# Tuning a minibinder against a Chloroflexota nucleotidyltransferase domain protein

The target is a polymerase beta nucleotidyltransferase domain-containing protein from Chloroflexota, possibly represented here by a single domain.

Target sequence: MQRMSQSSFEQELGHTLEGVRRYHPLRVILFGSFARGDYHAASDVDLVIIKDTDRPFVERIGDVPALCNYAIPLEPLVYTPQEIEQMILRNNPFIEQVLREGKVIYES

The binding site spans target helices, strands and loops, and is occupied by an 83-residue minibinder.

Starting binder sequence: DSEEMLKQMRELKQEKKREMREEYPDADLIIVVAQPLLDNLMMRVIAWIGKKGEDKAKVKIYDFRWKDGKYTLIKERVLEVKQ

Co-folded model of the target and the binder:
């Protein structure tokens, strides 16, 4: 089984960031196995993307992968700032984990 | 237990990812995400399935509710979105 090298991951993250910039988000947070450094060839790239948008959540899912050329298994969760704020106020365990363990990889 | 909820969320996402690859072997792109909802006892798994040459992607949505230590499927639906 071939593990993805750190150099290959950094190259694919660069392609991801190119697509992310064209999406014009407010912030992008990397979490999960890639944020912990515990990744391998089958690992998904877990992103929380904060963006001002009127689109329903389910319609947002395809927006970033299309801009990123699908080079890495990308799993983007796109939230508005208001949605993030509400999750924080409710002590949502997912967002608490993301904020605790995540790495901000883009900020406008 | 928040850690058990997050563990089951990841497991359900992976389970749906396997199911979509089996159900749609000819898909050119399958994206599966797990989304917590504002109700902390709810979560959603969304599968986005695209095929080259088609104008729309299929989206399957699975809503789960936490009860008695387990996420249980309570609703599912299918819709199409333009890409």
């Amino acid at each position: 089984m071939q593990r993805m090298s750190q150099s290959s991951f950094e190259q694919e993250l660069g392609h991801t960031l190119e697509g992310v910039r064209r999406y014009h988000p407010l912030r992008v947070i990397l979490f999960g196995s890639f944020a912990r450094g515990d990744y391998h060839a089958a690992s998904d790239v877990d992103l929380v993307i904060i963006k001002d948008t009127d689109r329903p959540f389910v319609e947002r899912i395809g927006d970033v992968p299309a801009l990123c050329n699908y080079a890495i298994p990308l799993e983007p969760l796109v939230y508005t700032p208001q949605e993030i704020e509400q999750m924080i106020l409710r002590n949502n365990p997912f967002i608490e984990q993301v904020l605790r363990e995540g790495k901000v990889i883009y900020e406008s | 237990d928040s850690e058990e909820m997050l563990k089951q969320m990841r497991e359900l996402k992976q389970e749906k990812k396997r199911e979509m690859r089996e159900e749609y072997p000819d898909a050119d792109l399958i994206i599966v995400v797990a989304q917590p909802l504002l109700d902390n006892l709810m979560m959603r798994v969304i599968a986005w399935i695209g095929k080259k040459g088609e104008d729309k992607a299929k989206v399957k949505i699975y809503d789960f509710r936490w009860k008695d230590g387990k996420y249980t499927l309570i609703k599912e639906r299918v819709l199409e979105v333009k890409q």

The binder's first strand crosses a largely hydrophobic surface that includes target F57, I61, P65 and L77. Its first helix meets target P93 and F94 near one end and the acidic target residues D44 and E75 farther along. All structures and outcomes described here are computed predictions, plausible but untested by experiment.

Each round makes one or more replacements in the incumbent, the best binder so far.

## Round 1: L6R

Binder L6, in the first helix, rests against target P93, F94 and Q97. In the presence of L6R, predicted binding appears diminished. Arginine only grazes target Q97, while binder L38 leaves target Q86 and binder N40 loses its hydrogen bond to the backbone of target R90. A charged side chain probably suits the proline and phenylalanine rings poorly. The starting design remains the incumbent.

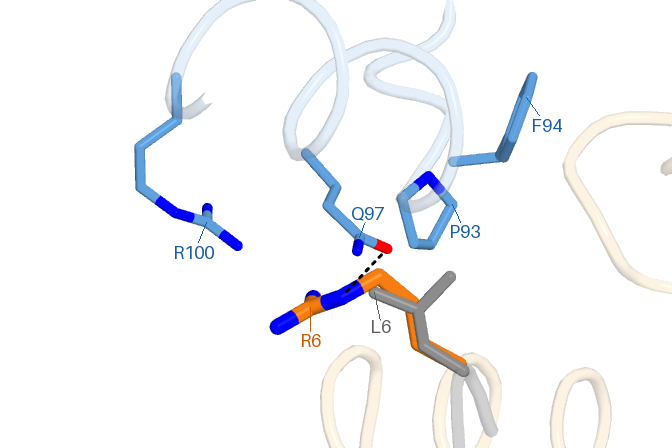
L6R beside target P93, F94, Q97 and R100, with the old side chain gray, the new one orange and target residues blue. Here and below, any dashes link polar atoms that lie close in one sampled model; the description keeps to bonds found in a majority of the models.

## Round 2: L6M/I61V/V81I

Binder L6 covers target P93, F94 and Q97, binder I61 in the third strand meets target V58, and binder V81 in the fourth meets target E59. Per the model, L6M/I61V/V81I probably does not alter affinity much. M6 loses target P93 and V61 has no lasting contact, but I81 adds target V58. These small changes may offset one another, and none is kept.

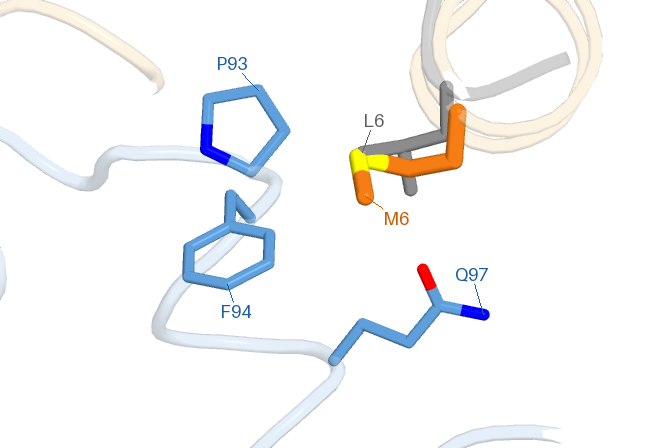
L6M beside target P93, F94 and Q97.

## Round 3: I46G

Binder I46, in the second strand, sits against target F57, V58 and I61. If you make I46G in this binder, computed binding stays roughly put. Glycine only brushes target I61, and binder L38 leaves target Q86. However, binder M9 reaches target F94 and binder Q35 reaches target L77 and Y79, which may compensate for the missing side chain. The incumbent keeps I46.

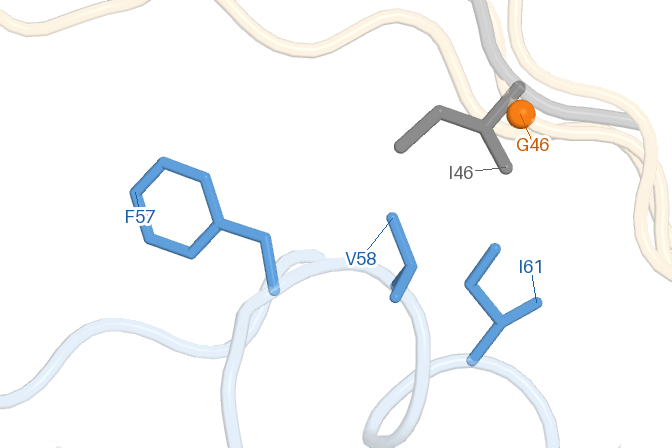
I46G beside target F57, V58 and I61.

## Round 4: W48R

Binder W48, also in the second strand, lies over target I61 and G62. With W48R in place, predicted binding rises. Arginine touches the same residues, so the contacts do not explain the gain, though a large aromatic ring seems unnecessary here. W48R is carried forward.

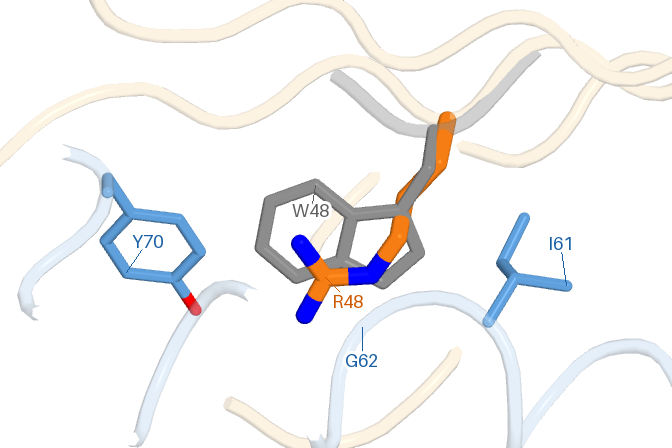
W48R beside target I61, G62 and Y70.

## Round 5: Q35A/I46F/V81R

Binder Q35, in the first strand, touches target F57, binder I46 touches target F57 and V58, and binder V81 touches target E59. Q35A/I46F/V81R yields a binder expected to grip the target far less firmly than the incumbent does.

Locally, A35 adds target L77, F46 adds target I61, and R81 forms a salt bridge with target E59. Elsewhere, despite gains at target N92 and P93, binder L38 leaves target Q86 and R90, and binder R48 leaves target G62. The overall fit may be disturbed, but no single replacement can be blamed. All are discarded.

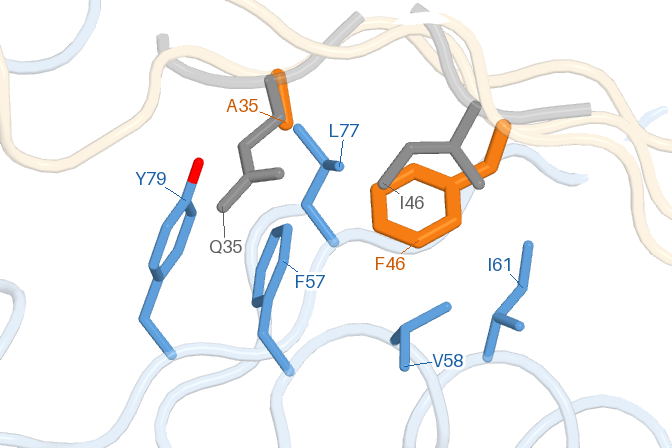
I46F and Q35A beside target F57, V58, I61, L77 and Y79.

## Round 6: K13W

Binder K13, in the first helix, forms salt bridges with target D46 and E75. Checked in silico, K13W looks like a major downgrade. Tryptophan leans on target E75 but cannot pair with either carboxylate. The likely lesson is that this acidic patch needs a positive charge, for which bulk is no substitute. K13 stays.

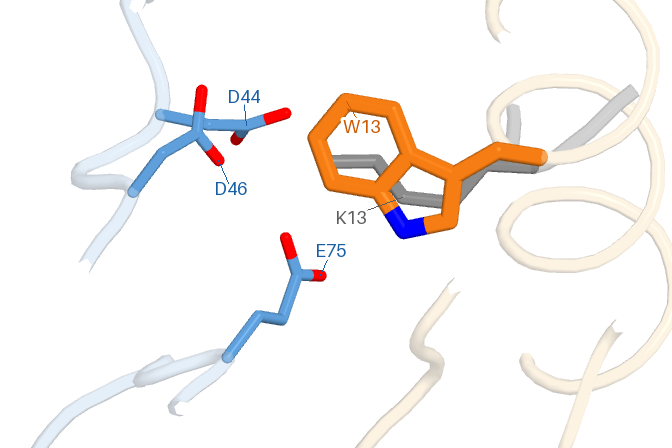
K13W beside target D44, D46 and E75.

## Round 7: I46T

In the incumbent, binder I46 contacts target F57 and V58. In the presence of I46T, modelled binding appears diminished. Threonine contacts target I61 instead. Binder V33 gains target F57, binder P36 trades target M87 for N92, and binder L29 loses target Y70.

Because glycine is tolerated here, smaller size alone is a poor explanation. The cost may come from placing a hydroxyl against a nonpolar surface, or from the rearranged contacts. The replacement is dropped.

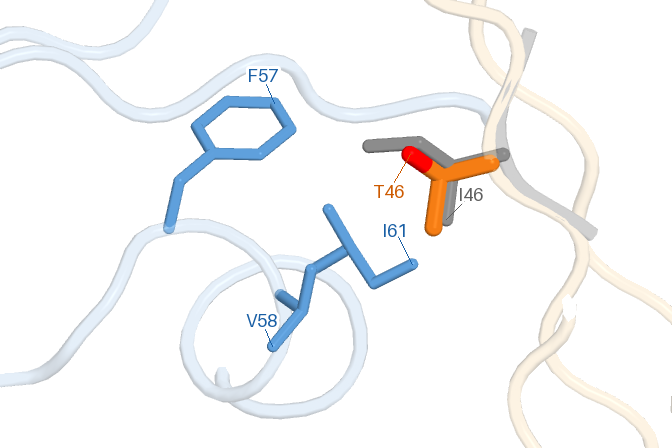
I46T beside target F57, V58 and I61.

## Round 8: P36L

Binder P36, at the end of the first strand, nestles against target M87 and F94. Per the model, P36L probably boosts affinity greatly. L36 makes a backbone hydrogen bond to target N92 and lies against target N92, P93 and F94. Binder V33 also gains target P76, and binder V59 gains target V58.

Proline has no amide hydrogen to donate and restricts the main chain, so removing it plausibly allows the new hydrogen bond. P36L joins W48R in the incumbent.

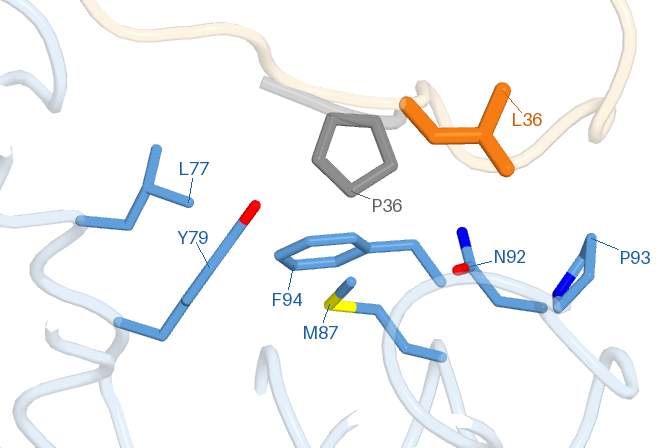
P36L beside target L77, Y79, M87, N92, P93 and F94.

## Round 9: A34K

Binder A34, in the first strand, makes only glancing contact with target L77. If you make A34K, predicted binding goes down sharply. Lysine reaches target F57 and the binder shifts on the target. Binder I30 and V32 now meet target I61, while binder M9, L29 and I31 lose target F94, Y70 and P65, respectively. A long, charged side chain probably cannot fit the original arrangement. A34 is retained.

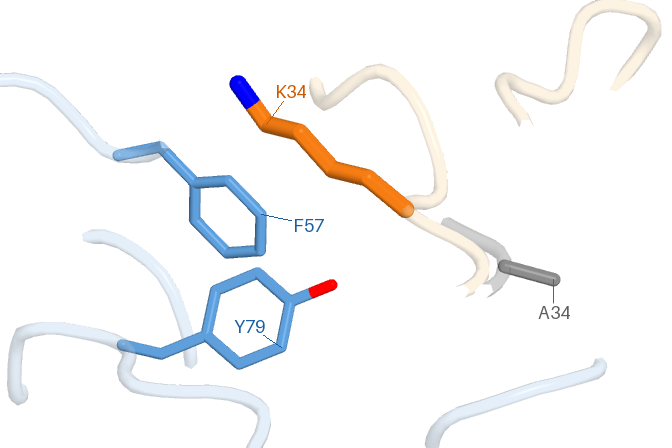
A34K beside target F57 and Y79, with the old binder laid onto the new pose.

## Round 10: S2D

Binder S2, at the start of the first helix, touches target P93. With S2D in place, computed binding stays about level. Aspartate keeps that contact, and its charge apparently finds no partner on the target. The incumbent is unchanged.

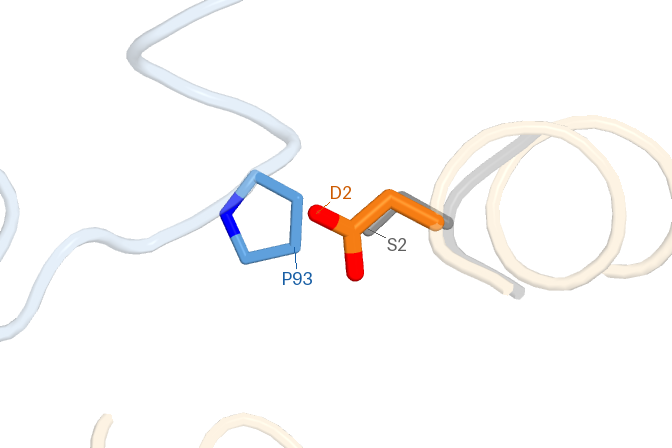
S2D beside target P93.

## Round 11: Q35H/M42V/R48T

Binder Q35 touches target F57. In the second strand, binder M42 has no persistent contact and binder R48 touches target G62. Q35H/M42V/R48T yields a binder predicted to grip the target more firmly than the incumbent does.

H35 settles among target F57, L77, Y79 and F94 and hydrogen-bonds to that tyrosine. V42 remains away from the target, and T48 only skims target I61. Binder I31 gains contact with target E75, while binder K13 and L36 lose packing against target E75 and N92, respectively.

Histidine offers both a flat ring and polar nitrogens, a sensible match for this aromatic cluster, but its effect cannot be separated from those of its companions. All three replacements enter the incumbent.

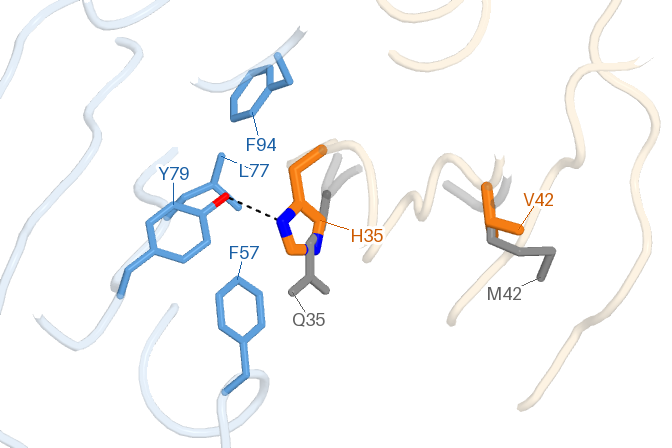
Q35H and M42V, shown with target F57, L77, Y79 and F94.

## Round 12: I61M

Binder I61 now scarcely reaches target V58. Checked in silico, I61M looks like a wash. The longer methionine makes fuller contact with target V58, but binder I31 loses target E75. Packing from binder position 61 probably counts for little, and the replacement is not kept.

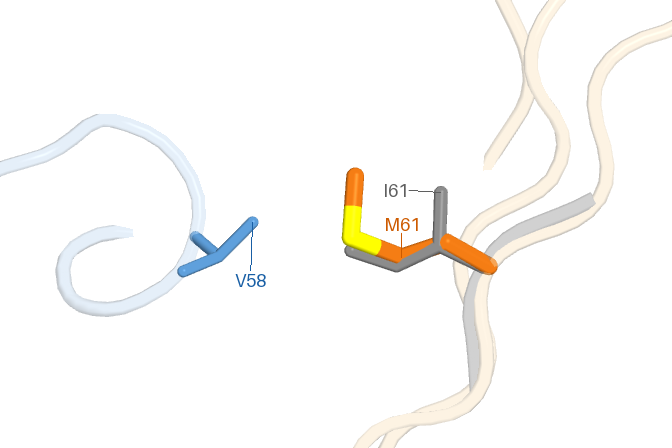
Binder I61M beside target V58.

## Round 13: L36Q

Binder L36 makes a backbone hydrogen bond to target N92 and rests on target P93 and F94. In the presence of L36Q, predicted binding appears essentially unaffected. Glutamine preserves these contacts and adds a hydrogen bond to the backbone of target F94. That polar and nonpolar side chains fare alike suggests the gain in round 8 comes largely from the main chain. L36 stays.

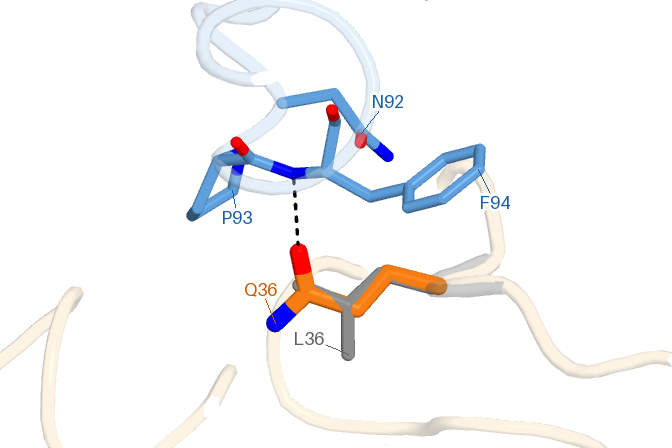
L36Q beside target N92, P93 and F94.

## Round 14: V32H

Binder V32, in the first strand, lightly touches target E75. Per the model, V32H probably lowers affinity severely. The variant cannot be placed reliably on the target, so its contacts are unknown. Histidine may crowd the interface or disturb the binder's own fold. The incumbent keeps V32.

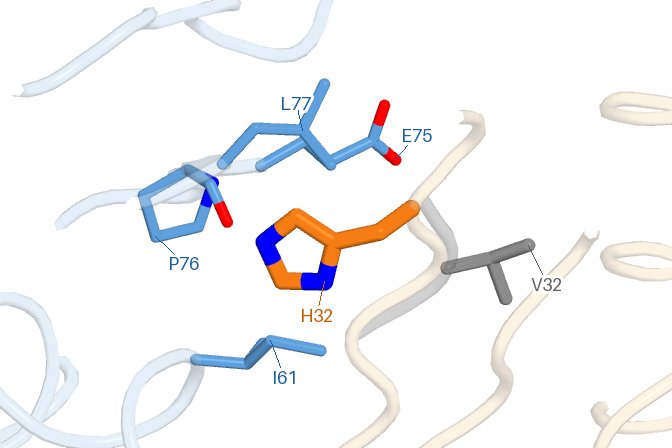
V32H beside target I61, E75, P76 and L77, with the variant laid onto the earlier design's pose.

## Round 15: I31F

Binder I31, in the first strand, lies against target P65 and E75. If you make I31F, expected binding goes down. Phenylalanine keeps target P65 but exchanges E75 for Y70. Binder V32 gains a backbone hydrogen bond to target E75, while binder V33 loses target P76. The larger ring may nudge the strand into a poorer fit despite the new bond. I31 is retained.

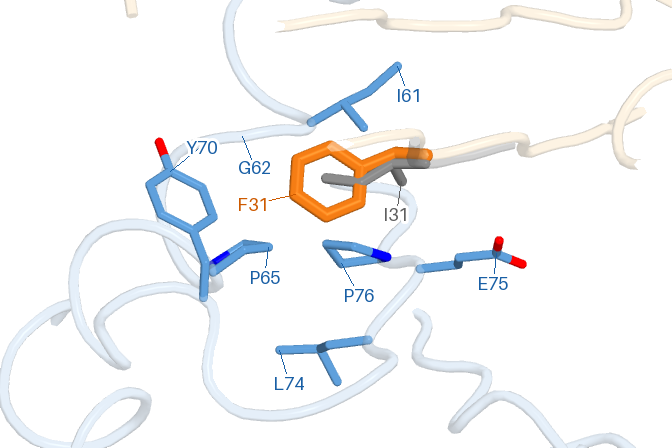
I31F beside target I61, G62, P65, Y70, L74, E75 and P76.

## Round 16: S2N/I31Y/L38I

Binder S2 touches target P93, binder I31 touches target P65 and E75, and binder L38, in the loop after the first strand, touches target Q86 and M87. S2N/I31Y/L38I yields a binder modelled to grip the target far less firmly than the incumbent does.

N2 keeps its contact, Y31 meets target I61 and P65, and I38 moves to target R90. Binder V32 and V33 respond as they do to I31F, and binder N40 loses hydrogen bonds to target N92 and the backbone of target N91. An aromatic ring in the strand and a disturbed loop may both contribute, in unknown proportions. None of the replacements is kept.

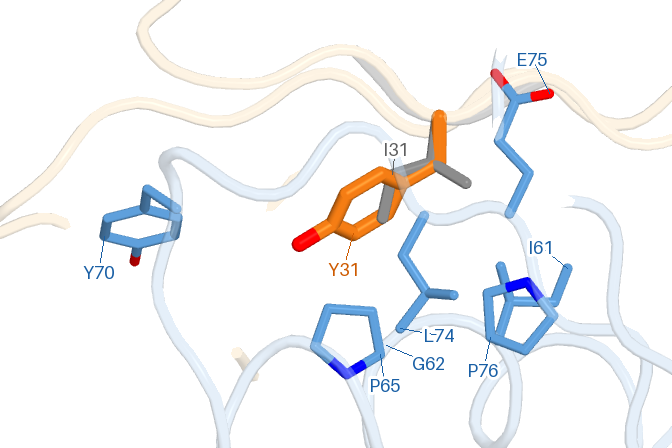
I31Y beside target I61, G62, P65, Y70, L74, E75 and P76.

## Round 17: L37M

Binder L37, in the same loop, makes a backbone hydrogen bond to target N92. With L37M in place, predicted binding stays about level. The bond persists, as one would expect of an interaction that does not use the side chain. The incumbent stands.

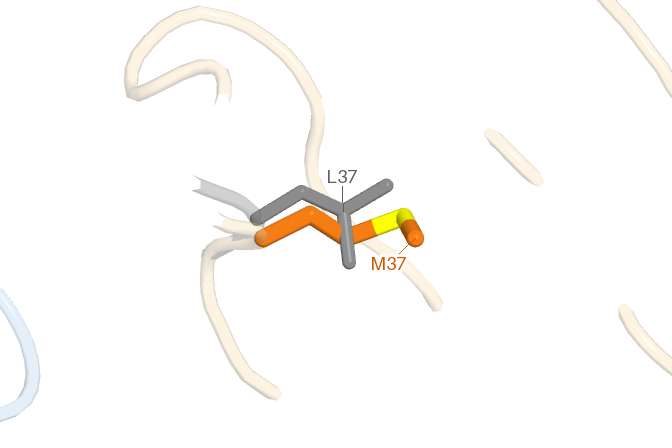
L37M, with no target residue close enough to be drawn.

## Round 18: I46V

Binder I46 now contacts target F57, V58 and I61. Checked in silico, I46V looks like an even trade. Valine retains only target I61, which binder I31 also reaches, while binder L36 and N40 lose packing against target F94 and N92, respectively. As with glycine, the full reach of isoleucine seems dispensable. With nothing gained, I46 stays.

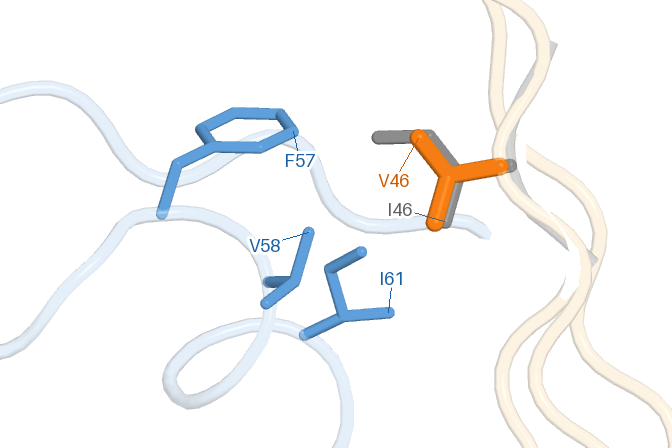
I46V beside target F57, V58 and I61.

## Round 19: I31F/N40L/I46W

Binder I31 meets target P65 and E75, and binder I46 meets target F57, V58 and I61. Binder N40, in the loop, hydrogen-bonds to target N92 and the backbone of target R90 and N91, and rests against target N92 and P93. In the presence of I31F/N40L/I46W, predicted binding appears greatly diminished.

No dependable arrangement of the complex emerges, so any explanation is tentative. I31F is unfavorable alone, leucine cannot make asparagine's side-chain hydrogen bonds, and tryptophan may be too bulky. The set is discarded.

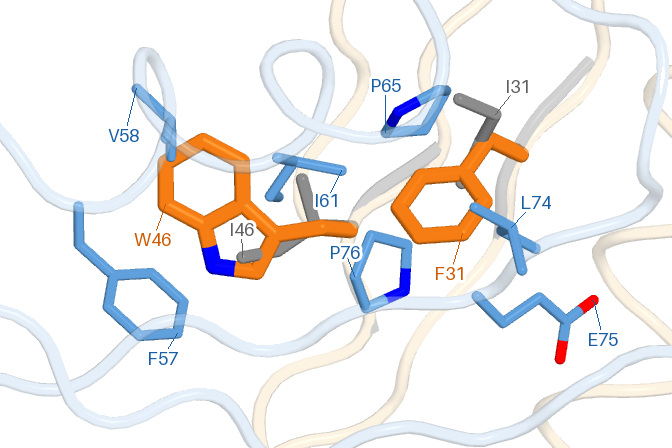
I31F and I46W beside target F57, V58, I61, P65, L74, E75 and P76, with the variant laid onto the earlier design's pose.

## The resulting design

The best design is the incumbent from round 11, which differs from the start by Q35H/P36L/M42V/W48T. It is predicted to bind far better than the starting binder, and its interface is modelled with confidence.

Final binder sequence: DSEEMLKQMRELKQEKKREMREEYPDADLIIVVAHLLLDNLVMRVIATIGKKGEDKAKVKIYDFRWKDGKYTLIKERVLEVKQ

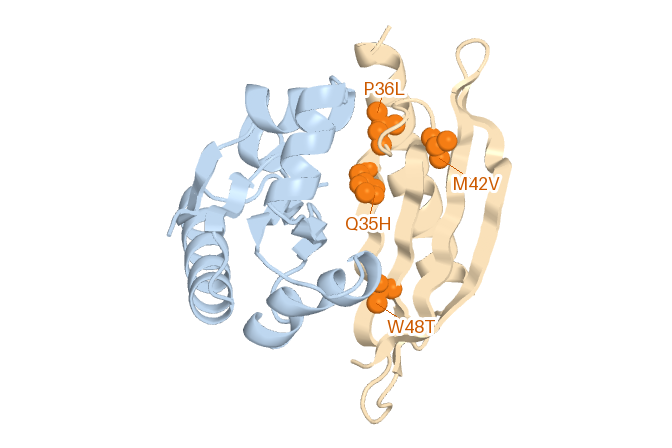
The final complex, with the target pale blue, the binder pale orange and side chains that differ from the start as orange spheres.

## What this target wants from a binder

The predictions favor a first strand with compact, nonpolar side chains at binder positions 31 to 34, running past target I61, P65 and E75 to L77. Histidine at binder position 35 fits among target F57, L77, Y79 and F94, although its benefit is seen only alongside M42V/R48T. Binder position 36 appears to need a backbone free to hydrogen-bond with target N92, and leucine or glutamine serves about equally. In the following loop, binder L38 covers target Q86 and M87, while binder N40 supplies hydrogen bonds to target R90 through N92.

On the binder's helix, the predictions favor a nonpolar residue at position 6 against target P93 and F94, and a positive charge at position 13 against target D46 and E75. Binder K17 makes similar salt bridges, though it is never varied. Binder position 46 accepts isoleucine, valine or glycine, and position 48 does not need tryptophan. The single replacements at binder positions 2, 37 and 61 make little difference.

The predictions argue against giving the binder arginine at 6, tryptophan at 13, an aromatic ring at 31, histidine at 32, lysine at 34, proline at 36 or threonine at 46. Large aromatics at 46 and loss of N40 are also suspect, but appear only in combinations. Binder V32 and A34 deserve particular care: they hardly touch the target, yet the larger, polar replacement tried at each sharply lowers predicted binding.